The target was a DsrE-like sulfur relay protein from Syntrophoarchaeum.

Target sequence: MHELVFVIRDGFANSFNGTMMAASNLKQKGFDTAVVLVEEALAAVSKDIFRLSPLLEEDRDMIFSSWEKKGRPTDIKGLIKMAKDAGVAIYACKAWVENLGITELPEGVEVIEMPEFYEMLAHARTVIGSI

Starting nanobody, numbered sequentially along the chain: QVQLAETGGGLVQPGGARTLSCAASESIFDLDSIGWYRQAPGKPRELVAEIVFMGLILYGDSLKGRFTISRDNAANTVNLQMNNLAPEDTALYYCNAMIYIGGEWKEYWGQGTQVTVSS

The predicted pose of the binder on its target:
């Protein structure tokens, strides 16, 4: 289905930012990109937590100021909107939606059934972890 | 607003070379992409070469090796070196930039510079 599949496993703001920027920019240039949210990434989305990884969190103000100066989103919903506006397909892994008891997801995030998810991974030209 | 200004167009003999330059009103490092497209009469606009976030370079099909895109940080320009030009390369060459700012993807185009390769 999709040519490039990014899987965000961790719940760090830096992973969301890097992955959504890469997926969006590549989509704009004709690559068929998708993002799949699993584990801690879904937990962060569900709880609306947007924290940098521990090493980067000490520089939070500097990093977020840099993002804001460039007009980049500094929240999960903003990053999802950016990627959706670029045409990136964004999925929540069904198993983790169930494990976490998630009843509501941000607009633009679709639940993907496990067989469809595995088929997507098996047929993608490239599967990329968080960047 | 991002303003883009192309220079370097003109007449070229087959087999010749030419460098196009695109000057940007904003720092080229603040853009999500900047590059070159071209449009021949009666044909759709097509990618020539582009620098995308983190320095990734994309070339249009079969143009790699003949055309090279680079940034000049001091001049704040993006340059297109075109080698071994052929009549099929005759087109209006446009500078293009994209940026995500203010919650929107925004796209900017220059006025274009004509490159004509005599048959």
């Amino acid at each position: 289905m999709h040519e490039l599949v990014f899987v965000i496993r961790d719940g760090f703001a830096n992973s969301f930012n890097g992955t959504m920027m890469a997926a969006s920019n590549l989509k704009q240039k004709g690559f068929d990109t998708a993002v799949v949210l699993v584990e801690e990434a879904l937990a962060a989305v569900s709880k609306d937590i947007f924290r940098l990884s521990p090493l980067l969190e000490e520089d939070r103000d500097m990093i977020f100021s840099s993002w804001e100066k460039k007009g980049r989103p500094t929240d999960i919903k903003g990053l999802i909107k950016m990627a959706k506006d670029a045409g990136v397909a964004i999925y929540a892994c069904k198993a983790w939606v169930e494990n976490l008891g998630i009843t509501e997801l941000p607009e633009g995030v679709e639940v993907i059934e496990m067989p469809e998810f595995y088929e997507m991974l098996a047929h993608a030209r490239t599967v990329i972890g968080s960047i | 607003q991002v303003q883009l200004a192309e220079t370097g167009g003109g007449l070229v003999q087959p087999g010749g070379a030419r460098t196009l330059s695109c000057a940007a009103s904003e720092s080229i490092f603040d853009l999500d992409s900047i590059g070159w497209y071209r449009q021949a009469p009666g044909k759709p606009r097509e990618l020539v070469a582009e620098i995308v976030f983190m320095g990734l370079i994309l070339y249009g099909d079969s143009l790699k090796g003949r055309f090279t895109i680079s940034r000049d940080n001091a001049a704040n320009t993006v340059n297109l070196q075109m080698n071994n030009l052929a009549p099929e390369d005759t087109a209006l060459y446009y500078c293009n930039a994209m940026i995500y700012i203010g919650g929107e993807w925004k796209e900017y185009w220059g006025q274009g510079t004509q490159v004509t390769v005599s048959s």

All structures and outcomes below are computed predictions, and none has been tested experimentally.

## Mutant 1

The first mutant was Ser33Thr+Phe53Asn+Tyr100Lys. In the parent, Ser33 of CDR1 hydrogen-bonded to target Lys29, Phe53 of CDR2 packed against target Ala22 and Asn25, and Tyr100 of CDR3 lay against target Pro73 and Met82. Once these substitutions were made, the binder was predicted to grip more loosely than the parent. It could not be placed reliably on the target. Losing two aromatic rings may have cost packing, but no single substitution could be blamed.

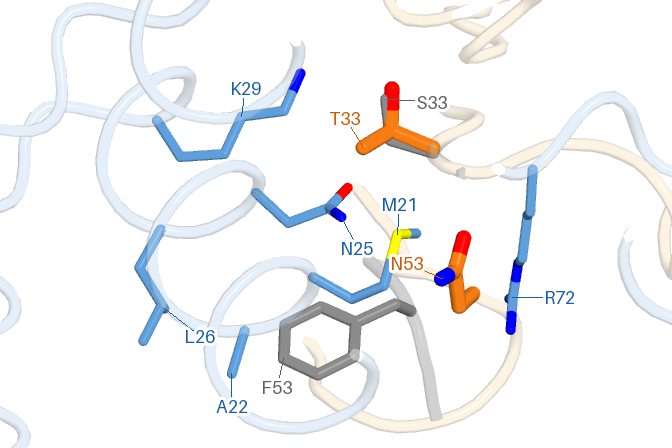
Phe53Asn and Ser33Thr, overlaid on the parent's pose near target Ala22, Asn25 and Lys29, with old side chains gray, new ones orange and target residues blue. Only one of the repeated predictions is pictured each time, with dashes for its possible hydrogen bonds; the text follows the consensus of the predictions, so the two can differ.

## Mutant 2

Phe53Lys alone replaced the ring lying against target Ala22 and Asn25. Carrying it, the binder was predicted to bind far better and became the parent. The pose shifted, with Lys53 resting on target Gly18. Binder Ser33 switched its hydrogen bond from target Lys29 to Asn25, which also bonded to the backbone of binder Asp32, while framework Leu47 reached target Phe31. The flexible lysine probably permitted a better overall seating.

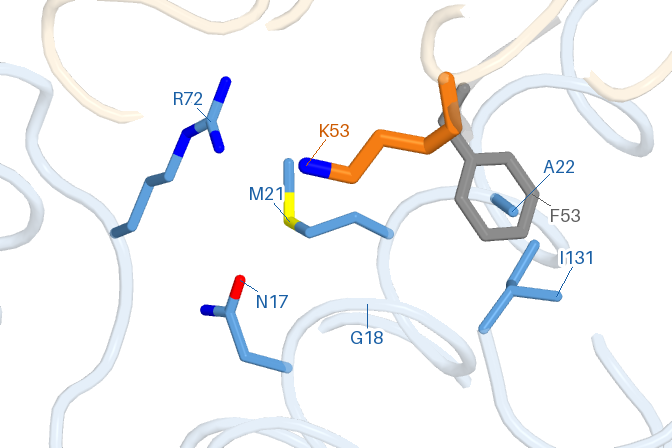
Phe53Lys near target Gly18 and Ala22, with the old binder overlaid on the new pose.

## Mutant 3

Ser33Asn altered the serine now bonded to target Asn25. Under this substitution, predicted affinity moved sharply downward, and no dependable pose emerged. Asparagine can also form hydrogen bonds, but its larger amide may not have fitted the space.

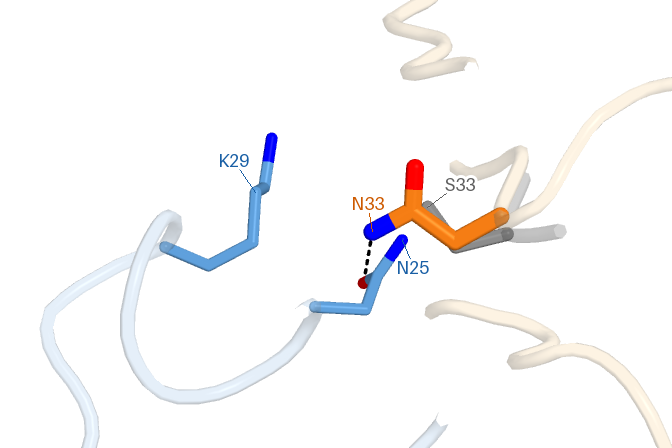
Ser33Asn beside target Asn25 and Lys29.

## Mutant 4

Next came Val52Phe+Met54Phe+Gly102Asp. In CDR2, Val52 touched target Ala22 and Leu26, whereas Met54 had no stable partner; in CDR3, Gly102 shared a backbone hydrogen bond with target Lys70. For predicted binding, the combination was beneficial, and it was carried forward.

Phe52 spanned target Asn25, Leu26, Lys29 and Phe31, and Phe54 covered target Ala22, Leu26 and Ile131. Asp102 kept the backbone bond, and binder Gly103 added another to the same lysine. The rings plausibly buried this largely nonpolar patch more fully, although the three contributions were not separated.

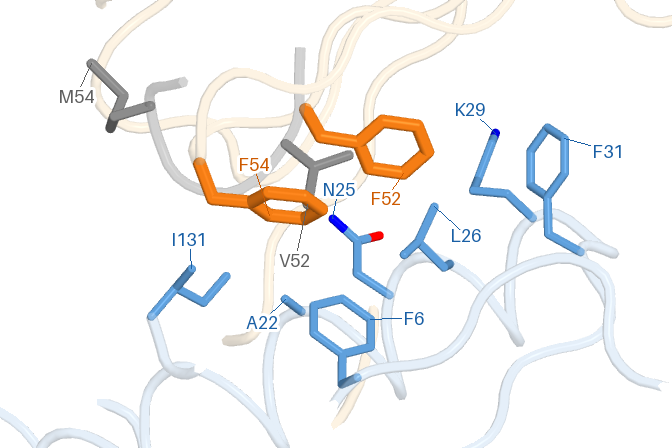
Val52Phe and Met54Phe among target Ala22, Leu26, Phe31 and Ile131.

## Mutant 5

Phe54Tyr+Tyr59Ile changed two CDR2 residues: Phe54, on target Ala22, Leu26 and Ile131, and Tyr59, which only grazed target Arg125. When the pair was introduced, modelled binding was greatly weakened. Tyr54 left the patch and merely brushed target Trp67, and Ile59 found no lasting contact. Framework Tyr37 also lost its hold on target Lys29, suggesting a disturbance beyond the substituted loop.

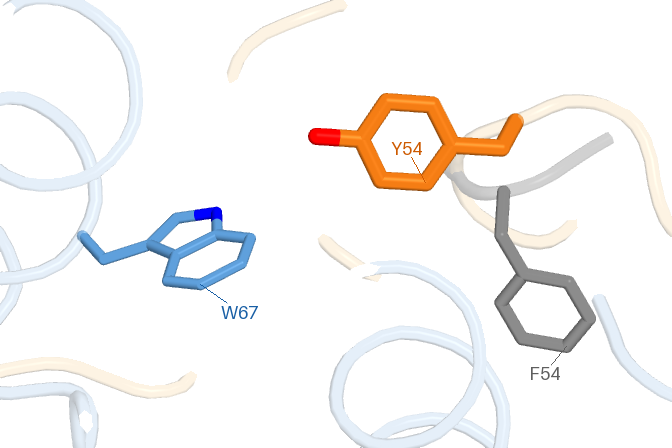
Phe54Tyr near target Trp67, with the old binder overlaid on the new pose.

## Mutant 6

Phe54Tyr was then made alone, adding only a hydroxyl to the ring on that nonpolar patch. It appeared detrimental to predicted binding. Tyr54 moved to target Gly18, and the hydrogen bonds from binder Asp32 to target Asn25 and binder Tyr37 to target Lys29 were again lost. A hydroxyl is costly to bury without a partner, which could explain the displacement. The steeper decline in mutant 5 suggested that Tyr59Ile had done additional harm.

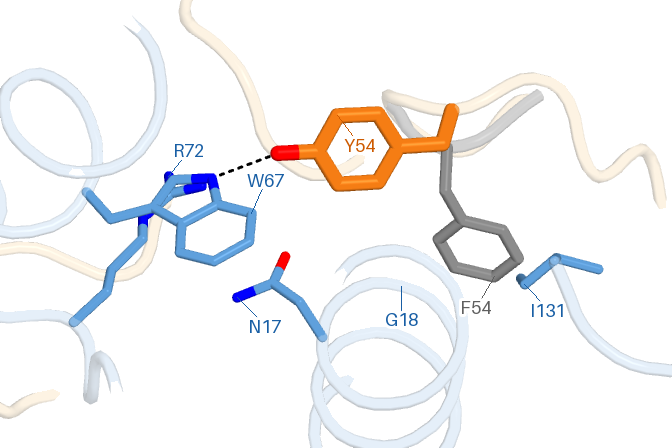
Phe54Tyr near target Gly18 and Trp67, with the old binder overlaid on the new pose.

## Mutant 7

Met98Tyr replaced a CDR3 methionine lying against target Gln28 and Lys29. With this substitution, the binder was expected to hold the target more loosely than the parent. Tyr98 kept both contacts and gained a hydrogen bond to the backbone of target Gln28, but the salt bridge between binder Glu107 and target Lys29 disappeared. The rigid ring may have cost a charge pair worth more than the added bond.

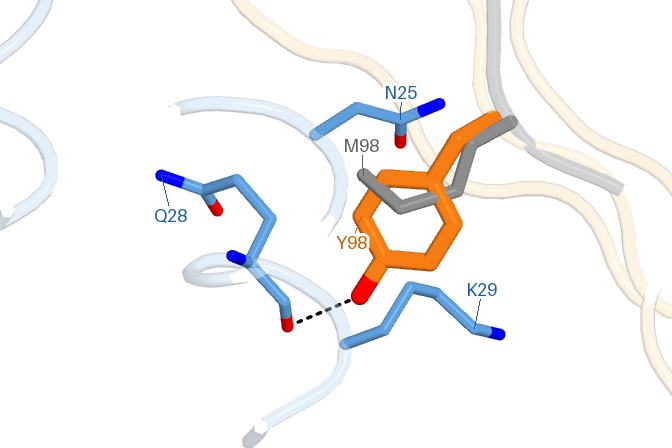
Met98Tyr beside target Gln28 and Lys29.

## Mutant 8

Leu58Ile+Ile101Asp combined changes at CDR2 Leu58, which packed against target Phe31, and CDR3 Ile101, which lightly touched target Lys70. Carrying both, the binder was predicted to bind better and became the parent. Ile58 stayed on target Phe31, while Asp101 skimmed target Lys69 and Lys70. An unfavorable approach between binder Lys53 and target Lys70 also vanished. A negative charge near two lysines may have helped, but no salt bridge to Asp101 appeared, and neither substitution was tested alone.

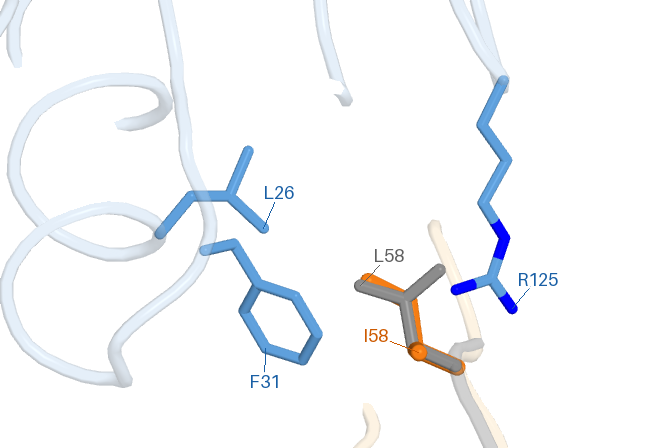
Leu58Ile near target Leu26, Phe31 and Arg125.

## Mutant 9

Phe54Asn+Tyr100Phe altered the ring on target Ala22, Leu26 and Ile131, together with the tyrosine now against target Met21, Arg72 and Met82. Under these substitutions, computed affinity fell steeply, and the binder had no convincing placement. A small polar amide would cover the nonpolar patch poorly, although the missing hydroxyl at position 100 might also have mattered.

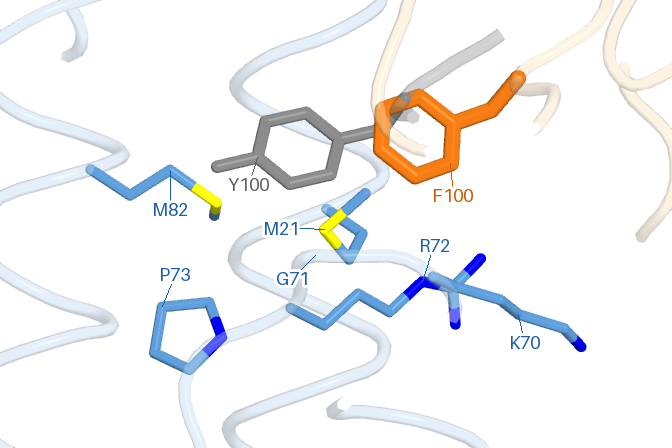
Tyr100Phe near target Met21, Arg72 and Met82.

## Mutant 10

Ile99Gln+Gly103Thr affected two CDR3 residues beside target Lys70, which Ile99 grazed and Gly103 bound backbone to backbone. For modelled binding, the pair was detrimental. Gln99 remained a marginal contact, while Thr103 lost the hydrogen bond and leaned on target Gly71. Glycine allows backbone angles that branched threonine resists, so the loop may have been reshaped.

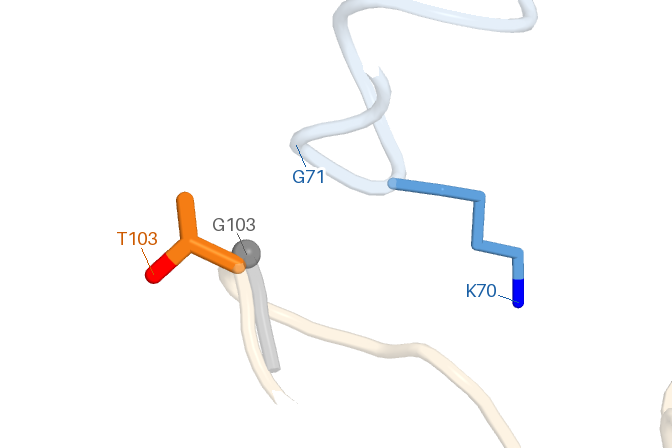
Gly103Thr beside target Lys70 and Gly71.

## Mutant 11

In Ser33Gly+Glu50Ala+Gly103Ser, the old Ser33 lightly touched target Asn25 and Lys29, CDR2 Glu50 formed a salt bridge with that lysine, and Gly103 bonded to the backbone of target Lys70. When all three were introduced, predicted binding was severely weakened, leaving no trustworthy pose. Removing the salt bridge was a plausible cause, but either of the other changes could have contributed.

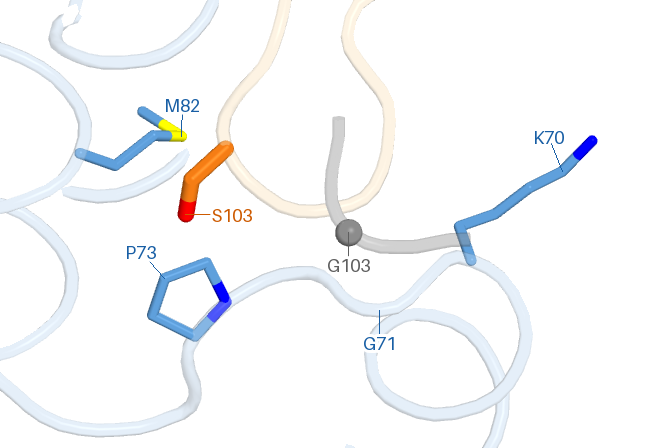
Gly103Ser, overlaid on the parent's pose near target Lys70, Gly71 and Pro73.

## Mutant 12

Phe52Val+Ile58Leu+Asp101Ile restored three starting residues. Phe52 had spanned target Asn25, Leu26, Lys29 and Phe31, Ile58 had touched target Phe31, and Asp101 had skimmed target Lys69 and Lys70. The reversion appeared highly detrimental to predicted binding.

Val52 reached only target Ala22 and Leu26, and binder Phe54 lost both of those contacts. Leu58 touched target Leu26 and Phe31, and Ile101 brushed target Lys70. This mutant differed from mutant 4 only at position 52, yet trailed mutant 8 by a wider margin, suggesting that Phe52 both filled space and helped position Phe54.

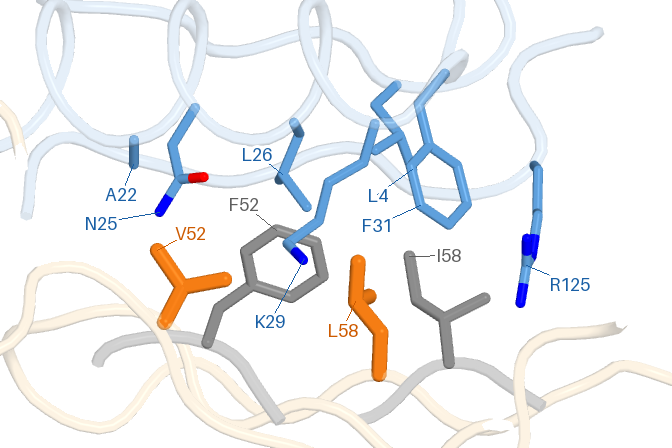
Phe52Val and Ile58Leu near target Ala22, Leu26 and Phe31.

## Mutant 13

Ser33Lys+Trp105Tyr replaced the serine near target Asn25 and Lys29, and the CDR3 tryptophan lying across target Met21, Ser24, Asn25 and Gln28. Once both were changed, the binder was predicted to grip far more loosely, and its position became uncertain. Lys33 might have crowded or repelled target Lys29, and tyrosine offered less surface than tryptophan; the effects could not be separated.

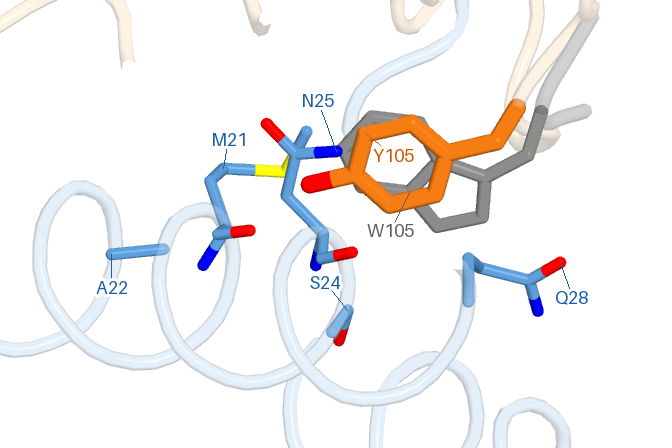
Trp105Tyr, overlaid on the parent's pose near target Met21, Ser24, Asn25 and Gln28.

## Mutant 14

Leu56Arg changed a CDR2 leucine in slight contact with target Leu4 and Leu26. Carrying it, the binder was predicted to bind far worse, with no reliable pose. Even a light contact can be sensitive: these hydrophobic neighbors probably could not accommodate a long, charged side chain.

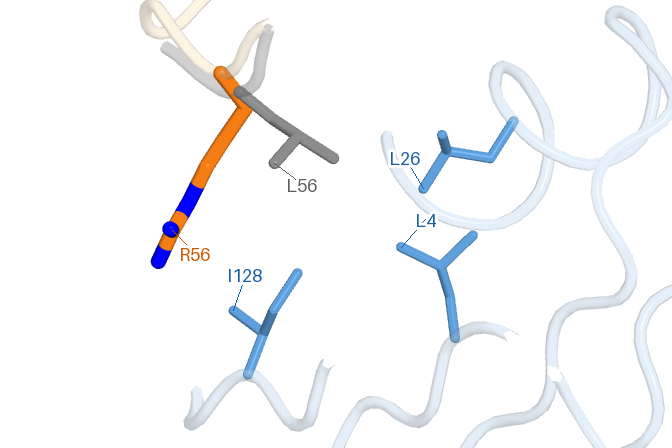
Leu56Arg, overlaid on the parent's pose near target Leu4, Leu26 and Ile128.

## Mutant 15

Gly103Trp put the largest side chain on the glycine bonded to the backbone of target Lys70. Under this substitution, predicted affinity dropped sharply, and the complex could not be modelled with confidence. Like the threonine and serine mutants, it was consistent with a loop that needed glycine's small size or flexibility here.

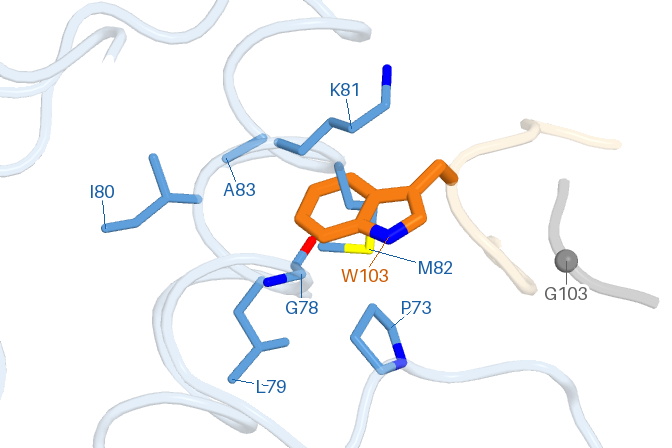
Gly103Trp, overlaid on the parent's pose near target Pro73, Lys81 and Met82.

## What the target favored

The best design was mutant 8, carrying Val52Phe+Phe53Lys+Met54Phe+Leu58Ile+Ile101Asp+Gly102Asp. It had a confidently modelled interface and was predicted to bind far better than the starting nanobody.

Final sequence: QVQLAETGGGLVQPGGARTLSCAASESIFDLDSIGWYRQAPGKPRELVAEIFKFGLIIYGDSLKGRFTISRDNAANTVNLQMNNLAPEDTALYYCNAMIYDDGEWKEYWGQGTQVTVSS

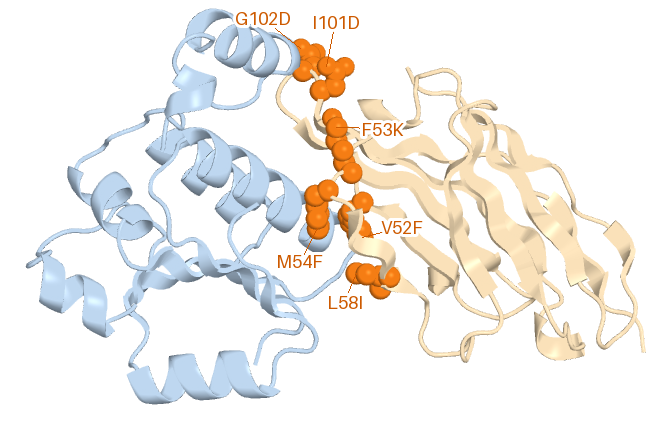
The final complex, with the target pale blue, the binder pale orange and side chains that differ from the start as orange spheres.

The predictions favored nonpolar cover for target Ala22, Leu26, Phe31 and Ile131, supplied by binder Phe52 and Phe54 and flanked by Leu47, Leu56 and Ile58. Target Lys29 was best surrounded by charged and polar partners: salt bridges from binder Glu50 and Glu107, and hydrogen bonds from Tyr37 and Asn96. In CDR3, flexible Met98 and aromatic Tyr100 and Trp105 covered the target helix from Met21 to Lys29.

Near target Lys69, Lys70 and Arg72, the favored design carried aspartates at binder positions 32, 101 and 102, although only Asp32 formed a salt bridge. Lysine outperformed phenylalanine at binder position 53 despite ending up near target Arg72. The predictions argued against polar or charged replacements at binder positions 54 and 56, enlarging Ser33, adding a side chain at Gly103, and trading a salt bridge to target Lys29 for an extra hydrogen bond.